Designing a minibinder for a Moritella phosphate transport protein

How can a small helical protein cover a site where lysines and arginines lie beside exposed aromatic and aliphatic side chains? It has to accommodate both positive charge and greasy surface. The target here is the periplasmic component of an ABC-type phosphate transport system from an unclassified Moritella.

Target sequence: MAEIVVVVNPLGPDELTRIQVKKLYLGQAKKLPNGNLAKIYELPKQSRLHKDFHALVTGRTPAQVNAYWSKNVFTGLGQKPEVISSTQLLRRKIARNKNAIGYLDIAEVDDSVKIIYRP

Starting binder, 85 residues: SLKLKKLTPEEEAAAEAFLDDQLERLDPGEAEPFRDPDVRKLLIRFYAEFNEAFEADDPAAEDAILAQYFEFIMAEVERVRAQQQ

This is the structural model for those sequences.
């Protein structure tokens, strides 16, 4: 099994709790602890990493995540995470935006990002 | 809802602040039904109850609360829209 880690830009926060990450990915929080708007990235719904991330962090299957967003439009009014096609591209986008957050297999982490939460 | 929960003043204020911030981001026409007092009361309760389940980290309760309030809120929004015509 992949070991999933939550990562941010090196200039981003040093750590977040699972509940804080869950809030961001389900649109119940929009800002990082520094007060800036988070740019939230994720992987496609068919990827194993997406499935495993949500199982560990939000407690939801991909189908349940989809159902959540279909009902939450008026109550949360939050932004859905932006889907990025590959882990390599996701890492690059995080490296270039101090307010970005995402998740990766730990084997794909390098010095361009910072691990802030290990599920 | 199966049981009406009384909010503390702090819970109500936090839910109201969150609601007002969200409404500010909508186009005025889209936001109008959500400014109705009855709709606002439902949304404030929803945010407070949902946040409590979220802090307890209970996805089944989170989804149940969302589904329950979705029906009530949409019914009130449709009533408000019909009255505006």
């Amino acid at each position: 099994m992949a070991e999933i880690v939550v990562v941010v830009n090196p200039l981003g926060p040093d750590e977040l709790t699972r509940i804080q990450v869950k809030k961001l990915y389900l649109g119940q929080a929009k800002k990082l602890p520094n007060g800036n708007l988070a740019k939230i990235y994720e992987l496609p719904k068919q990827s194993r990493l997406h499935k495993d991330f949500h199982a560990l962090v939000t407690g939801r299957t991909p189908a349940q995540v989809n159902a959540y967003w279909s009902k939450n439009v008026f109550t949360g009014l939050g932004q859905k995470p932006e889907v990025i096609s590959s882990t390599q591209l996701l890492r690059r986008k995080i490296a270039r935006n101090k307010n970005a957050i995402g998740y990766l297999d730990i084997a794909e982490v390098d010095d361009s990002v910072k691990i802030i939460y290990r599920p | 809802s199966l049981k009406l929960k009384k909010l503390t003043p702090e819970e109500e204020a936090a839910a109201e602040a969150f609601l007002d911030d969200q409404l500010e981001r909508l186009d005025p026409g889209e936001a109008e039904p959500f400014r109705d007092p009855d709709v606002r009361k439902l949304l404030i309760r929803f945010y407070a109850e949902f946040n409590e389940a979220f802090e307890a980290d209970d996805p089944a309760a989170e989804d149940a609360i969302l589904a329950q309030y979705f029906e009530f809120i949409m019914a009130e929004v449709e009533r408000v829209r019909a009255q505006q015509q």

All structures are predictions, and effects on binding are computed from their interfaces, not measured. Each design is made from, and compared with, the best so far, called the reference, which is initially the starting binder.

1. Which way does F70G shift affinity, given that binder F70 in helix 4 rests against target K71 and F74? Neither way; predicted affinity is about unchanged. Glycine only grazes F74, while binder F34 moves from F74 to target V73 and L77, which may compensate.

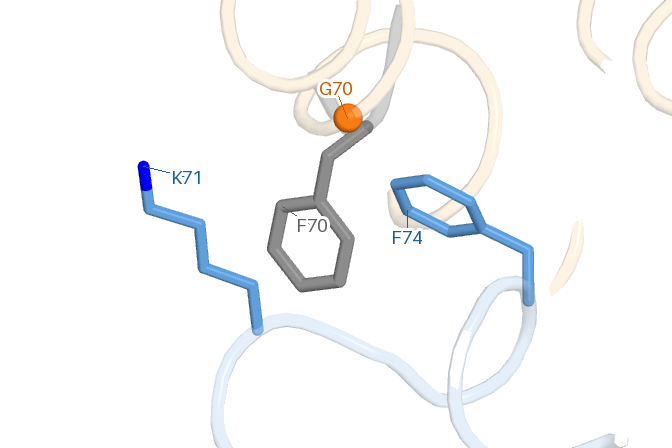
F70G beside target K71 and F74, with the old side chain gray, the new one orange and target residues blue. In every panel, a dashed line is a polar contact in that particular model; some don't hold up in repeat predictions, and the text doesn't count them.

2. Binder L43 in helix 3 touches target F74 and T75. Is L43M affinity-enhancing, affinity-reducing or neutral? Neutral, by prediction. Methionine keeps F74 but loses T75, and binder N51 gains a hydrogen bond to target K23. One greasy side chain seems to stand in for another.

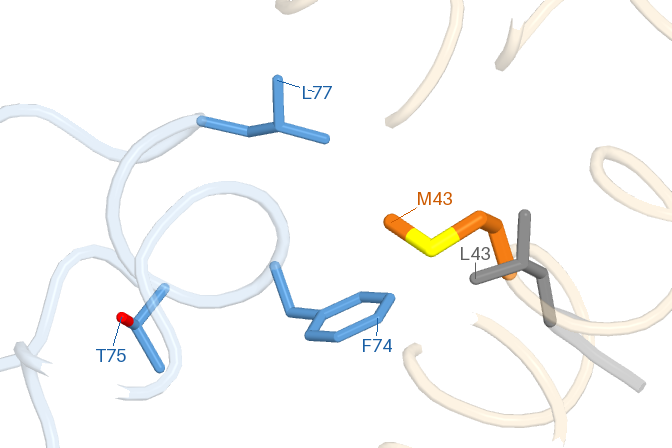
L43M with target F74, T75 and L77.

3. Binder E55 in helix 3 forms a salt bridge with target K23, and binder E62 in helix 4 with target K22 and R60. Is complex formation favored by E55K with E62G? It is predicted to be disfavored. The binder cannot be placed reliably, so new contacts are unknown. Removing acids and adding a lysine opposite a basic patch probably spoils the charge match, though neither edit is isolated.

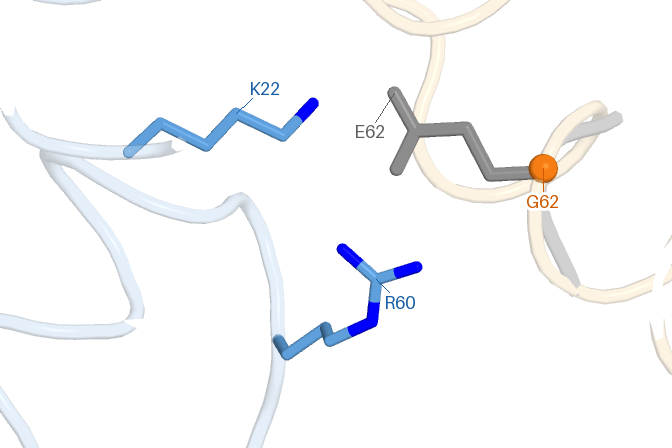
E62G overlaid on the reference pose, with target K22 and R60.

4. Should I prioritize F70A, which removes the binder ring lying against target K71 and F74? There is no particular reason to; predicted binding holds level. Alanine still reaches K71, and binder F34 trades target F74 for L77. As with glycine, the ring appears dispensable here.

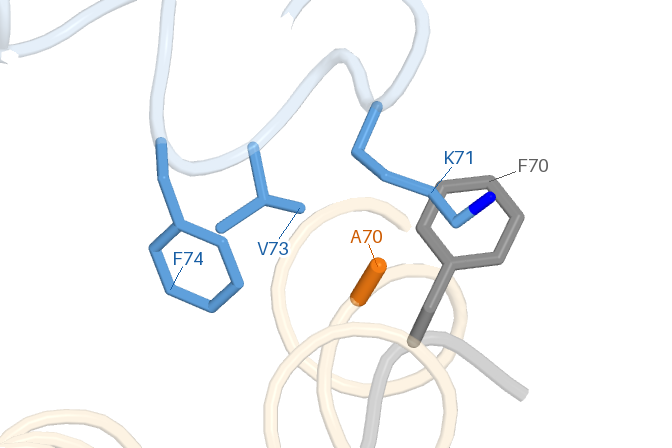
F70A with target K71, V73 and F74.

5. What is the likely effect of L66S, where the binder's helix 4 meets target Y68 and K71? No real change in computed binding. Serine brushes target K71 and N72. Binder F18 gains target F74, and binder L23 and L26 gain target L77, perhaps offsetting contacts lost elsewhere with F74.

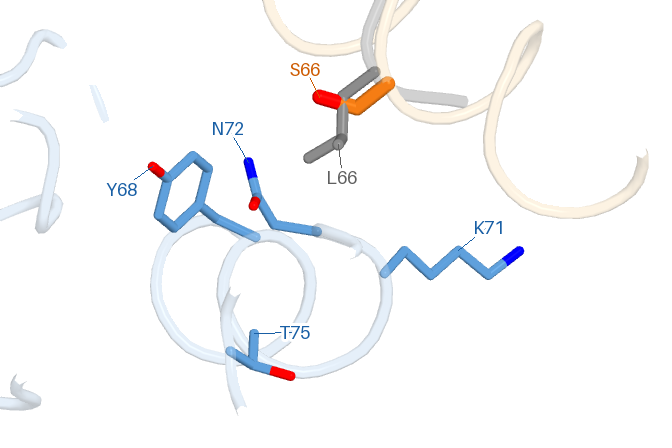
L66S with target Y68, K71, N72 and T75.

6. In which direction does affinity move with L43W, which enlarges the binder leucine touching target F74 and T75? In neither, the prediction says. Tryptophan lies against T75 and hydrogen-bonds to its backbone, but gives up F74. Together with methionine, this suggests a position tolerant of different large hydrophobes.

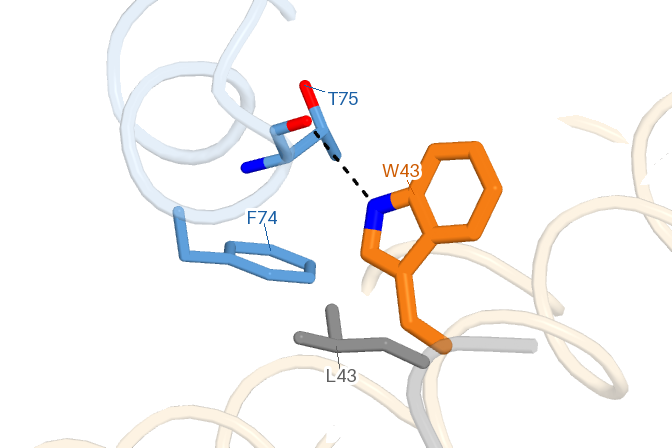
L43W with target F74 and T75.

7. Binder F50 in helix 3 contacts target Q28 and Y68, and binder F70 contacts target K71 and F74. How should F50L with F70Y be classified? As strongly affinity-enhancing in the prediction, and this design becomes the reference. Leucine keeps Q28, while tyrosine meets target K71 and V73. Binder R25, L26 and N51 gain target L37, L77 and K23, respectively. The binder may seat better overall, but neither edit can be credited alone.

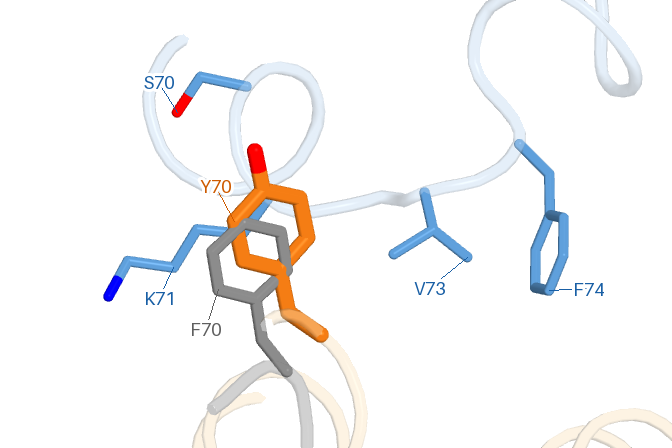
F70Y with target S70, K71, V73 and F74.

8. Binder F34 in helix 2 leans on target F74, while binder P59 in helix 4 skims target K22, T58 and R60. Do F34K and P59K together favor the complex? They disfavor it, as modelled. Binder K34 has no lasting partner, although binder K59 touches R60 and hydrogen-bonds to the backbone of target G59. Lost hydrophobic contact or added positive charge could be responsible.

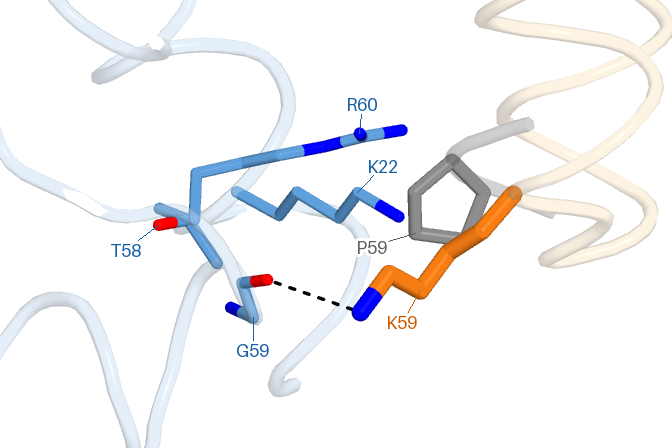
P59K with target K22, T58, G59 and R60.

9. Binder F54 in helix 3 nestles among target K22, K23, L26, Q28 and Y68. Does F54Y deserve priority? No; predicted binding falls sharply, and no dependable arrangement of the complex emerges. Tyrosine adds only a hydroxyl, so this niche probably lacks either room or a hydrogen-bond partner for it.

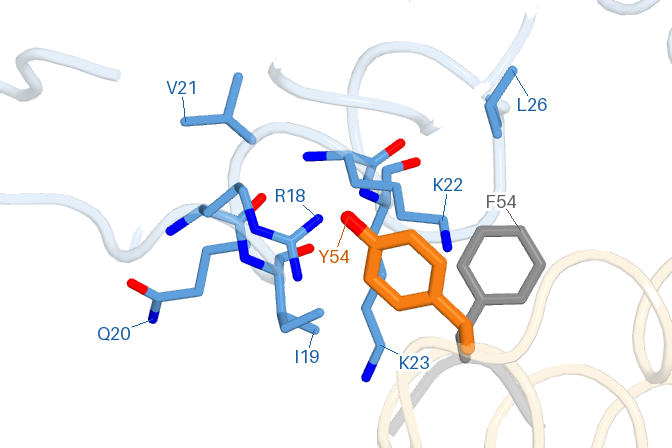
F54Y overlaid on the reference pose, with target R18 through K23 and L26.

10. In helix 1, binder Q22 hydrogen-bonds to target K30 and touches L77, while binder R25 meets target L37 near the positive charge of K30. What should I expect from Q22H with R25K? Little change in predicted binding. Histidine contacts target K30, F74, L77 and Q79, and lysine scarcely reaches K30 and L37. Broader packing may balance the lost hydrogen bond.

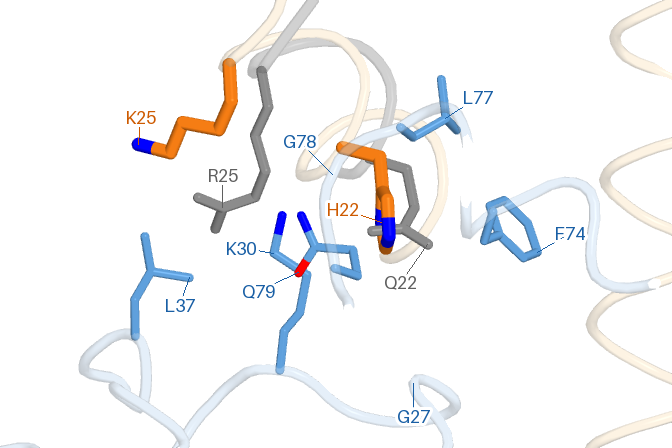
Q22H and R25K with target residues including K30, L37, F74, L77 and Q79.

11. Binder F18 in helix 1 covers target Q28, A29 and K30. Which way does F18P move affinity? Downward, by prediction. Proline makes no stable contact, and binder Q22 loses its hydrogen bond to K30. Besides removing the ring, proline may distort the helix, since it lacks a backbone amide hydrogen.

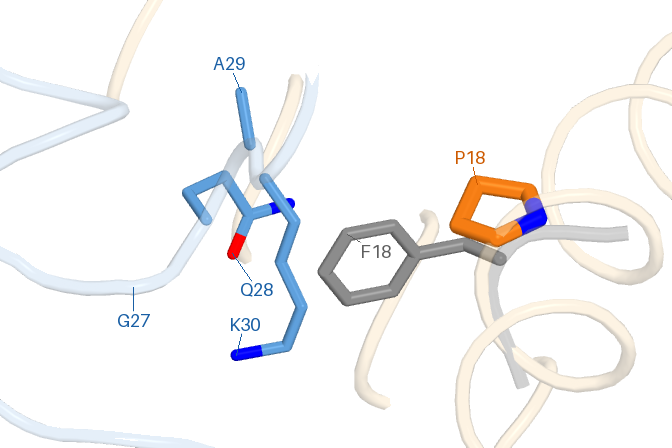
F18P with target G27, Q28, A29 and K30.

12. Binder F46 in helix 3 has no consistent target partner in the reference, while binder D63 in helix 4 pairs with target R60. Does F46L with D63P enhance or reduce affinity? It reduces computed affinity. The salt bridge disappears, binder L50 leaves target Q28, and binder F54 leaves target Y68. Losing the acid or straining the helix are plausible causes, though F46L may contribute.

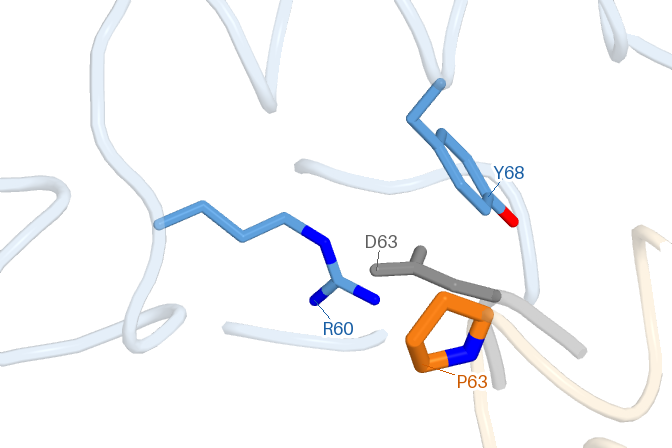
D63P with target R60 and Y68.

13. Binder F34 touches target F74, and binder N51 in helix 3 hydrogen-bonds to target K23. Is association favored by F34M with N51W? It is disfavored in the prediction. Methionine turns to target V73, tryptophan hydrogen-bonds to target Q28, and binder F54 loses target Y68. The new contacts may be poor substitutes, but the edits cannot be separated.

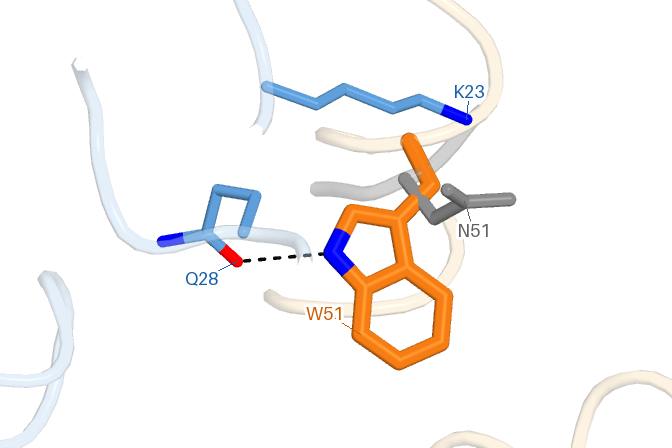
N51W with target K23 and Q28.

14. Binder L26, in a loop, touches target L77, and binder E62 bridges target K22 and R60. Is L26Y with E62D worth prioritizing? No; modelled binding falls. Yet aspartate keeps the salt bridges, and tyrosine keeps L77 while hydrogen-bonding to the backbone of target G76. The contacts do not explain this loss.

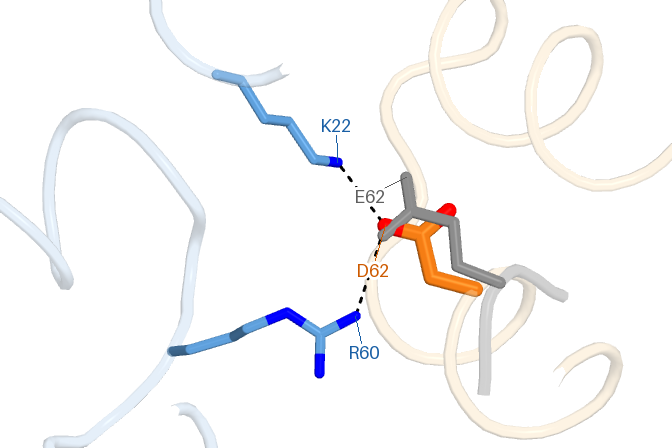
E62D with target K22 and R60.

15. Binder P59 lightly touches target K22, T58 and R60, and binder Y70 rests on target K71 and V73. What is the likely effect of P59K with Y70R? A large loss in predicted binding. The binder shifts, its new lysine finds no steady partner, and the arginine lies against target F74. Extra positive charge near a basic surface is a plausible cause.

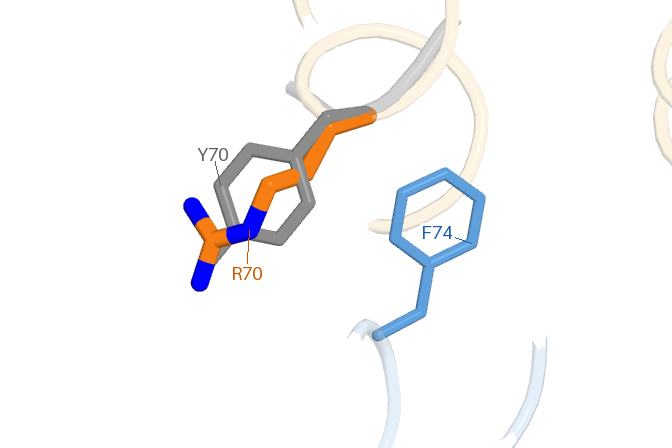
Y70R with target F74, the old binder overlaid on the new pose.

16. Binder R45 in helix 3 makes no sustained target contact. Which way does R45N shift affinity? Strongly upward, by prediction, and this design becomes the reference. Asparagine also has no steady partner, but binder F18 gains target F74 and binder Y47 hydrogen-bonds to the backbone of target Q28, while binder Q22 loses its hydrogen bond to target K30. The benefit seems indirect, perhaps through reduced positive charge or altered seating of the helices.

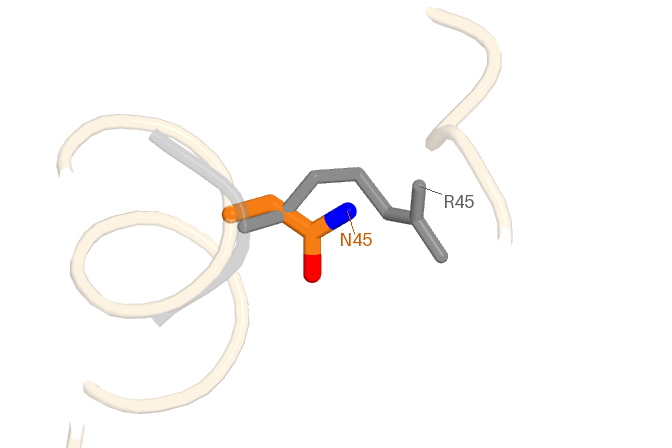
R45N, with no target residue near enough to be drawn.

The best design carries R45N, F50L and F70Y. Its modelled interface is confident, and it ranks far above the start in predicted binding.

Final sequence: SLKLKKLTPEEEAAAEAFLDDQLERLDPGEAEPFRDPDVRKLLINFYAELNEAFEADDPAAEDAILAQYYEFIMAEVERVRAQQQ

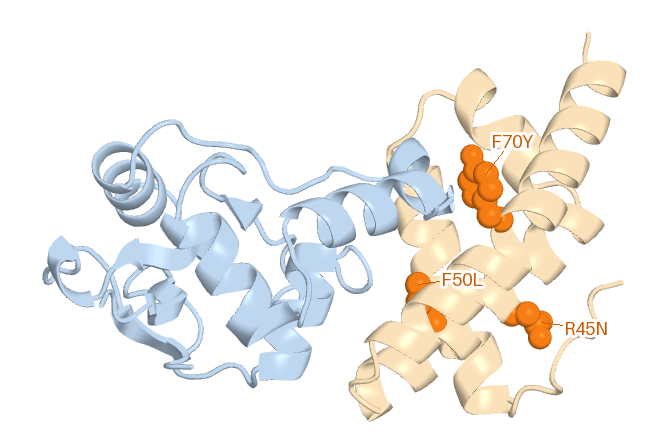
The final complex, with the target pale blue, the binder pale orange and side chains that differ from the start as orange spheres.

So what does this target want from a binder? The predictions favor acids facing its basic patch: binder E55 at target K23, D57 at target R18 and K22, E62 at target K22 and R60, and D63 at target R60. They also favor phenylalanine at binder 54 and 18, with hydrophobic side chains at binder 26, 34, 43 and 46 covering the target stretch from N72 to L77. Binder Y47 and N51 supply hydrogen bonds, L50 and Y70 are favored as a pair, and neutral asparagine is preferred to arginine at 45.

Binder positions 43, 66 and 70 tolerate the single edits tried in the starting design. The predictions argue against a hydroxyl on binder F54, new prolines in the contacting helices and, on evidence mostly from paired edits, added positive charge.